User: What surface of ClpS, a Clp protease adaptor from an Acidobacteriota bacterium, does this nanobody cover?
Target: MTQTITRKEREDRSLEEKAPLFNVVLLNDDDHSYDYVIEMLQKIFCFSWQQAYDHAVEVDFTGRTILITCGLEEAQFARDQVHSYGVDHRIPHCRGSMSAIIEPAEPSAS
Starting nanobody: QVQLQESGGGLVQAGGSLRLSCAASGSISNFDAAGWYRQAPGKQRELVAAIYGDTLTYYANSVKGRFTISRDNAANTVYLQMNSLKPEDTAVYYCNVKTKYGRIGSPSYWGQGTQVTVSS

Expert: It covers a helical face of the target, including Y34, Y53, V57, D60 and F61, and the acidic loop from D29 to H32. All structures and binding outcomes here come from computation, not measurement. Numbering is sequential along each chain, without an antibody scheme.

User: Nanobody Y58 rests on target D54 and V57, while R103 hydrogen-bonds to D30's backbone and lies against I91. What do Y58->D and R103->W do?

Expert: Predicted binding is far weaker, with no reliable pose. Aspartate may be repelled by target D54, and tryptophan gives up a positive charge beside the acidic loop.

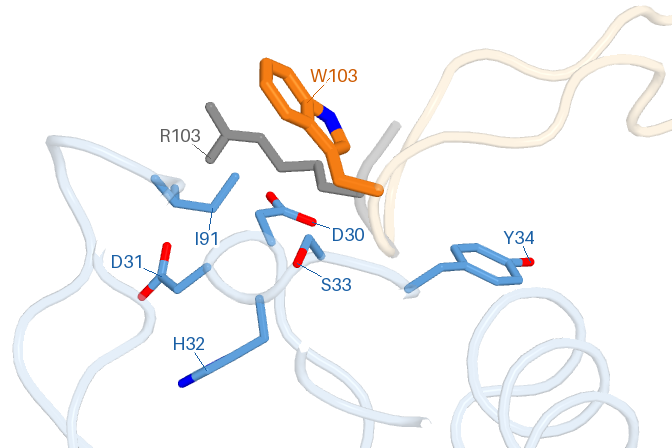
R103->W near target D30 and I91, with the old side chain gray, the new one orange and target residues blue. The close-ups each come from a single predicted structure, whose polar contacts are dashed; the text goes by what most predictions agree on, which may be fewer bonds.

User: What about K98->R with G105->D? The lysine salt-bridges target D60 and touches F61; the glycine's backbone bonds to D29 and D60.

Expert: This variant scores far below the start, and its placement is uncertain. An added carboxylate between two target aspartates is a plausible cause.

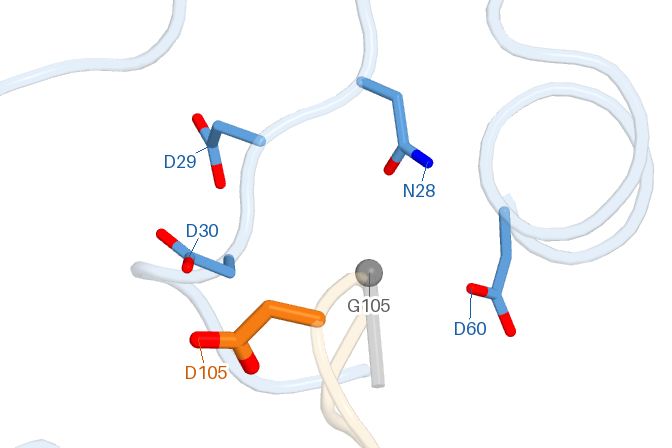
G105->D laid onto the earlier pose, near target D29 and D60.

User: And K98->R with R103->S, changing the residues that meet target D60 and D30?

Expert: It is expected to be a much weaker binder, with no dependable pose. Serine lacks arginine's reach and charge, while R98 may fit less well than lysine.

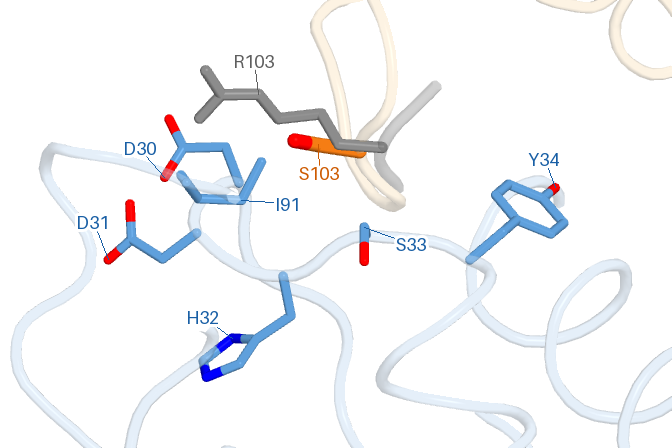
R103->S near target D30 and I91.

User: Nanobody G35 grazes target F61, and G105 lies against D29 and D60. How do G35->R and G105->T fare?

Expert: The variant is predicted to bind far more weakly and finds no convincing position. Both swaps add bulk where there may be room only for glycine.

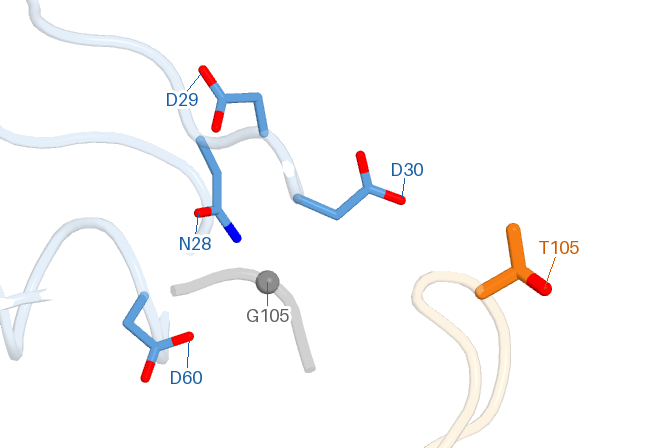
G105->T laid onto the earlier pose, near target D29 and D60.

User: What of A33->V and Y58->F? The alanine brushes target F61, and the tyrosine covers D54 and V57.

Expert: Predicted binding is weaker. V33 settles against F61, but F58 makes no lasting contact, and nanobody I104 loses target H32. The missing hydroxyl may help hold the ring on this partly polar surface.

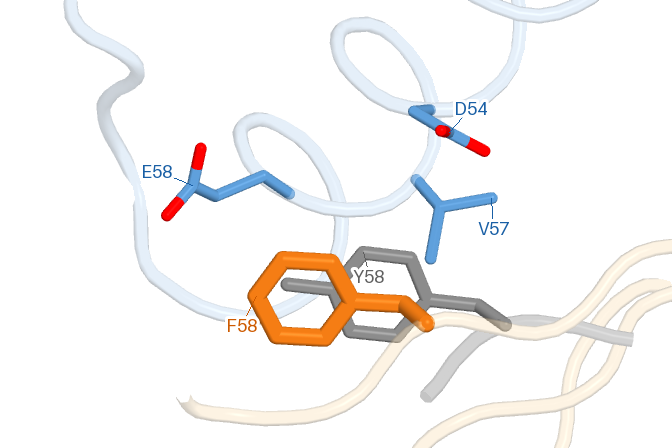
Y58->F near target D54, V57 and E58.

User: Consider T57->R with I104->L. The threonine skims target Y53; the isoleucine nestles among D29, H32, Y34, V37, D60 and M98.

Expert: This scores about level with the start, which remains the working design. L104 keeps the backbone bond to H32 and packs against Y34, V37 and D60, so a similar hydrophobic side chain seems sufficient. R57 only grazes Q50 and Y53, and nanobody A33 moves against F61.

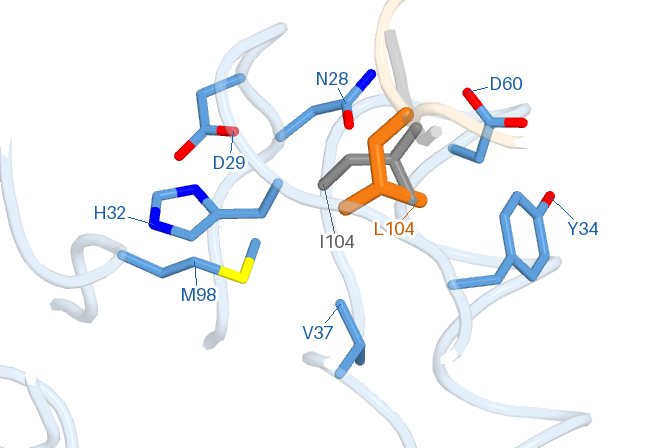
I104->L among target H32, Y34, V37, D60 and M98.

User: How about T57->I, at the edge of target Y53, with K98->I, at the salt bridge to D60?

Expert: A much weaker binder is expected, and no pose is trustworthy. Isoleucine cannot pair with D60, a likely cost, though T57->I may contribute.

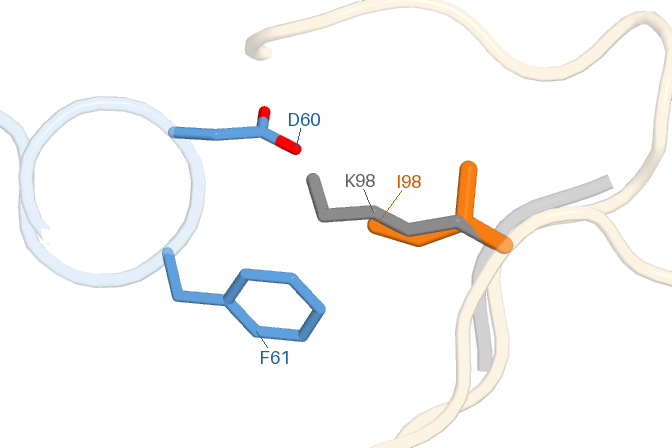
K98->I laid onto the earlier pose, near target D60 and F61.

User: Neither T99 nor K100 in CDR3 steadily touches the target. What happens with T99->L and K100->R?

Expert: The variant is predicted to bind more tightly and becomes the working design. Neither new residue makes a steady contact, so the contacts leave the gain unexplained.

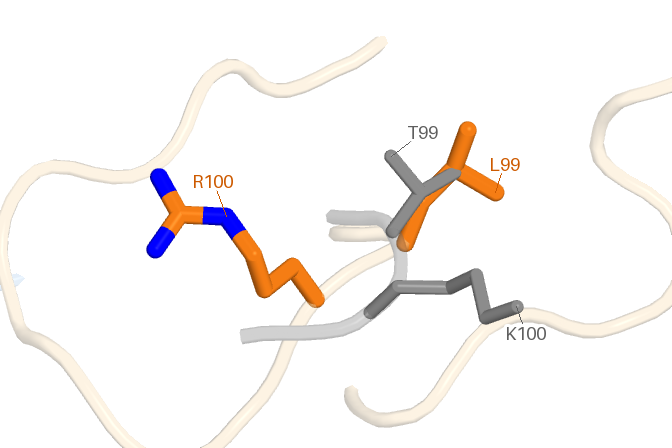
T99->L and K100->R, with no target residue close enough to draw.

User: Nanobody G102 pairs backbones with target Y34, and R103 meets D30 and I91. What about G102->Y with R103->F?

Expert: It scores far below the working design, without a credible pose. Two rings may distort this stretch of CDR3, which also loses a charge suited to the acidic loop.

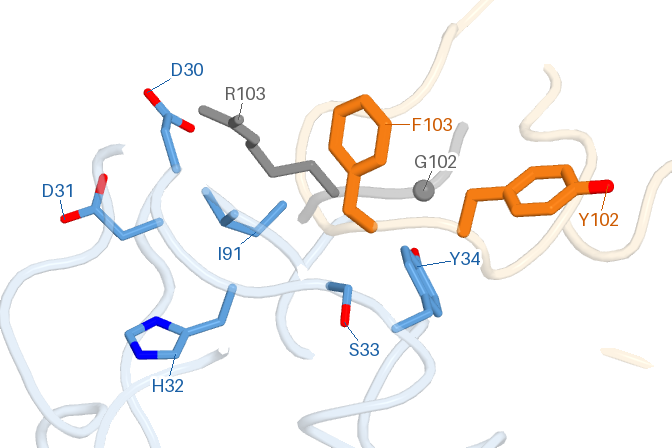
G102->Y and R103->F near target D30, Y34 and I91.

User: And L56->I with G102->V? The leucine lies on target W49 and Y53, its backbone bonding to Y53; the glycine bonds to Y34.

Expert: Predicted binding is much weaker, and the pose is unresolved. Both replacements branch next to the backbone, which could strain those hydrogen bonds.

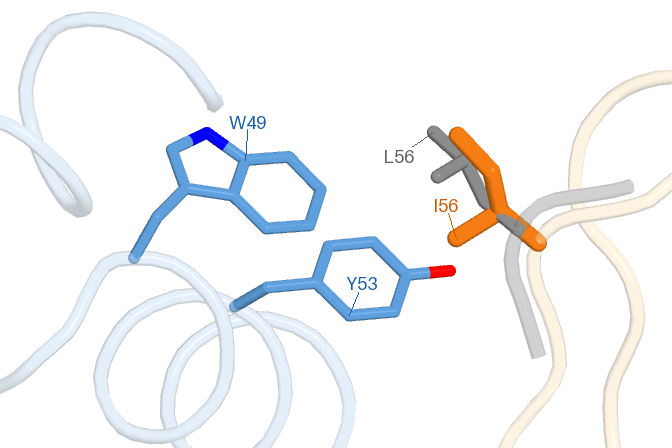
L56->I near target W49 and Y53.

User: Suppose A33->V, just beside target F61, comes with G102->N, at the bond to Y34.

Expert: That variant is expected to be a far weaker binder, with no reliable placement. V33 appeared earlier in an intact complex, so suspicion leans toward losing glycine's flexibility.

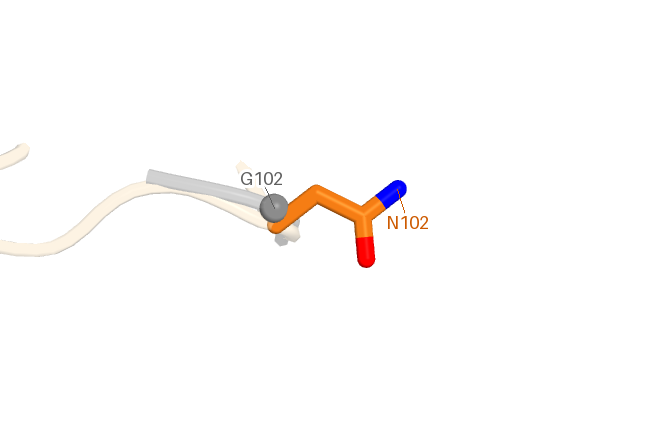
G102->N, with no target residue close enough to draw.

User: Nanobody A50 sits against target F61, and G105 bonds to D29 and D60. What do A50->W and G105->H give?

Expert: They score far below the working design and yield no dependable pose. Either ring could crowd a close-fitting spot.

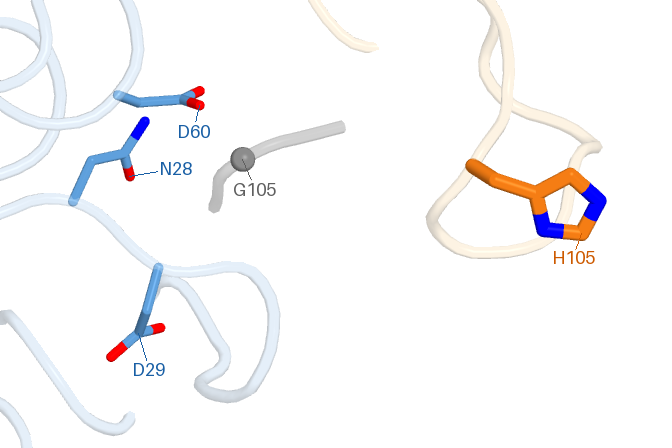
G105->H laid onto the earlier pose, near target N28, D29 and D60.

User: What about A33->M with L99->T? The alanine hardly reaches target F61, and the leucine has no steady partner.

Expert: Predicted binding is essentially unchanged, so the working design stays. M33 reaches Y34 and F61, while T99 makes no lasting contact. Either both swaps matter little or their effects cancel.

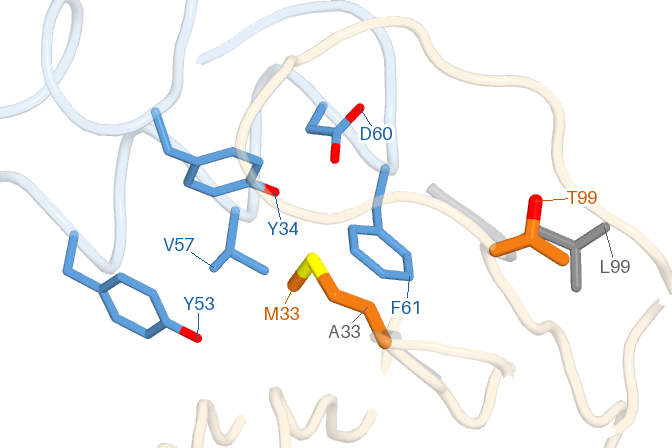
A33->M and L99->T, with target Y34 and F61 among the residues shown.

User: And L56->M with I104->Y, where leucine covers target W49 and Y53 and isoleucine fills the hollow by Y34, V37 and M98?

Expert: This is predicted to bind far more weakly, with no convincing pose. Tyrosine may be too large for a hollow that accepts leucine, though M56 could share the blame.

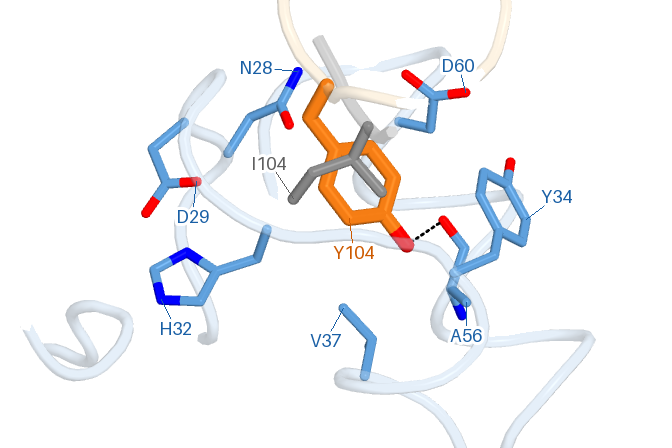
I104->Y near target H32, Y34, V37 and D60.

User: In the working design, Y52 just brushes target Y53, and S106 brushes D60. How do Y52->R and S106->G fare?

Expert: A stronger binder is expected, and both swaps are carried forward. R52 lies against target Y34, and G106's backbone bonds to D30. Elsewhere, nanobody R100 gains a salt bridge to D30, K98 bonds to D60's backbone, and A33 packs against F61. Glycine may let CDR3 settle closer, while arginine suits an acidic surface.

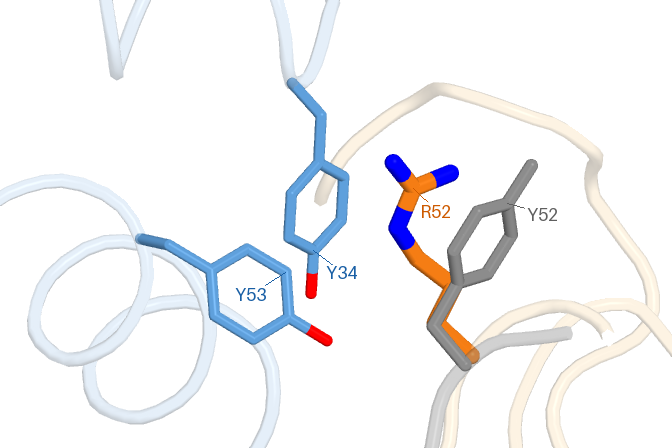
Y52->R near target Y34 and Y53.

User: Now A33 rests on target F61 and R52 on Y34. What follows from A33->G with R52->M?

Expert: Predicted binding is weaker. M52 touches Y34, Y53 and F61, but G33 loses contact, and two bonds vanish: nanobody K98 to D60's backbone and G106 to D30. Losing the methyl group or the charge may loosen the fit.

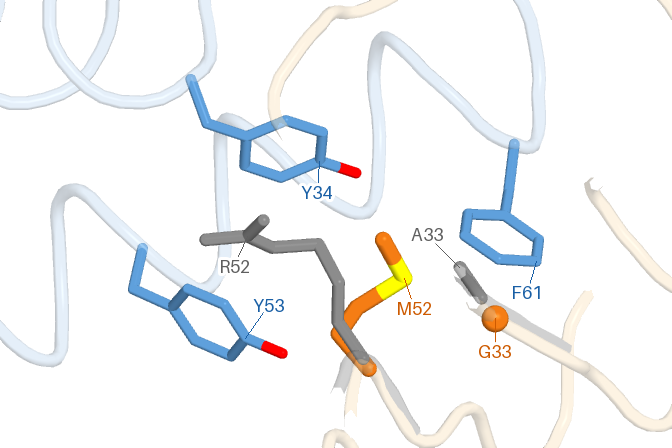
A33->G and R52->M near target Y34, Y53 and F61.

User: What about T57->I with G102->R? The threonine skims target Q50, Y53 and D54; the glycine bonds to Y34.

Expert: The variant scores far below the working design. I57 remains peripheral and R102 keeps the Y34 bond, but nanobody R100 and G106 lose their links to D30, and I104 loses its packing on H32. A side chain at 102 may shift the rest of CDR3.

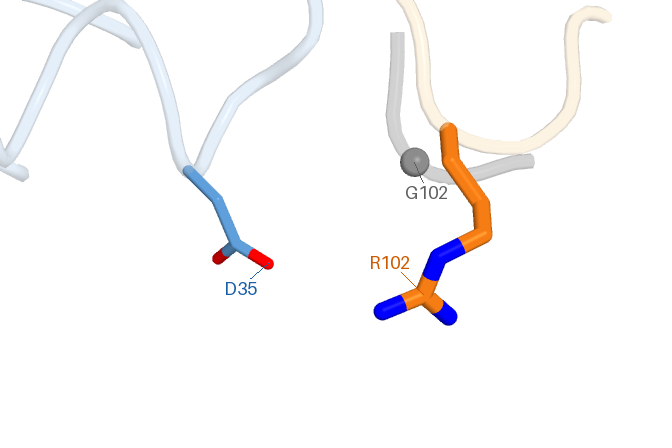
G102->R near target D35.

User: Nanobody D54 and Y101 have no steady target contacts. What do D54->E and Y101->K do?

Expert: The variant is predicted to bind more tightly and becomes the working design. Neither new residue holds a contact, so the cause is unclear, though added positive charge could suit this acidic site.

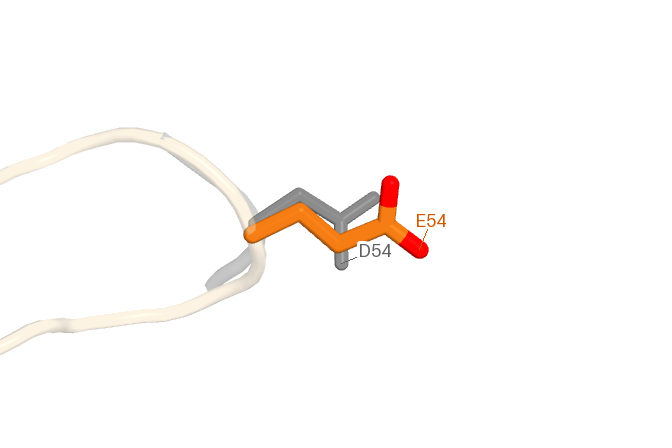
D54->E, with no target residue close enough to draw.

User: Which design is best overall?

Expert: That one, combining Y52->R, D54->E, T99->L, K100->R, Y101->K and S106->G. Its modelled interface is confident, and its predicted binding is far stronger than the start's.
Final nanobody: QVQLQESGGGLVQAGGSLRLSCAASGSISNFDAAGWYRQAPGKQRELVAAIRGETLTYYANSVKGRFTISRDNAANTVYLQMNSLKPEDTAVYYCNVKLRKGRIGGPSYWGQGTQVTVSS

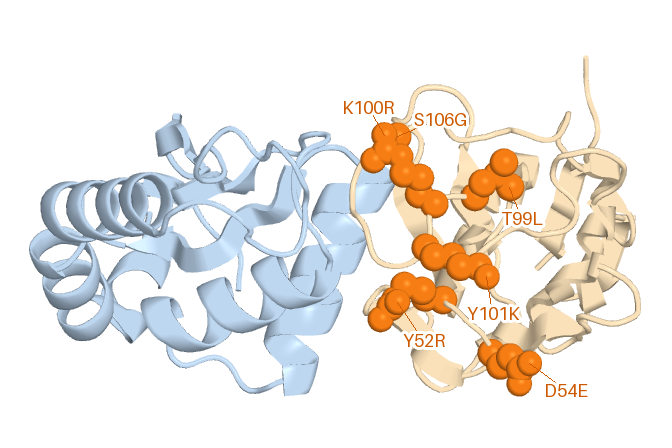
The final complex, with the target pale blue, the nanobody pale orange and changed side chains as orange spheres.

User: What does this target want from a binder?

Expert: The predictions favor enclosing target F61 with nanobody Y37, L47 and small alanines at 33 and 50. Along the same helix, L56 meets target Y53, and Y58 covers D54 and V57 while hydrogen-bonding to E58. Isoleucine or leucine at nanobody 104 fills the hollow by target Y34 and V37, with R52 also against Y34.

They also favor positive side chains facing the acids: nanobody K98 at target D60, and R100 and R103 at D30. Glycines at 102, 105 and 106 seem to let CDR3 hydrogen-bond closely through its backbone.

The changes to avoid appear to be side chains at nanobody 102 or 105, large rings at 50 or 104, acids facing target acids, and replacing Y58, K98 or R103. Every variant pairs two swaps, so these individual preferences remain inferences.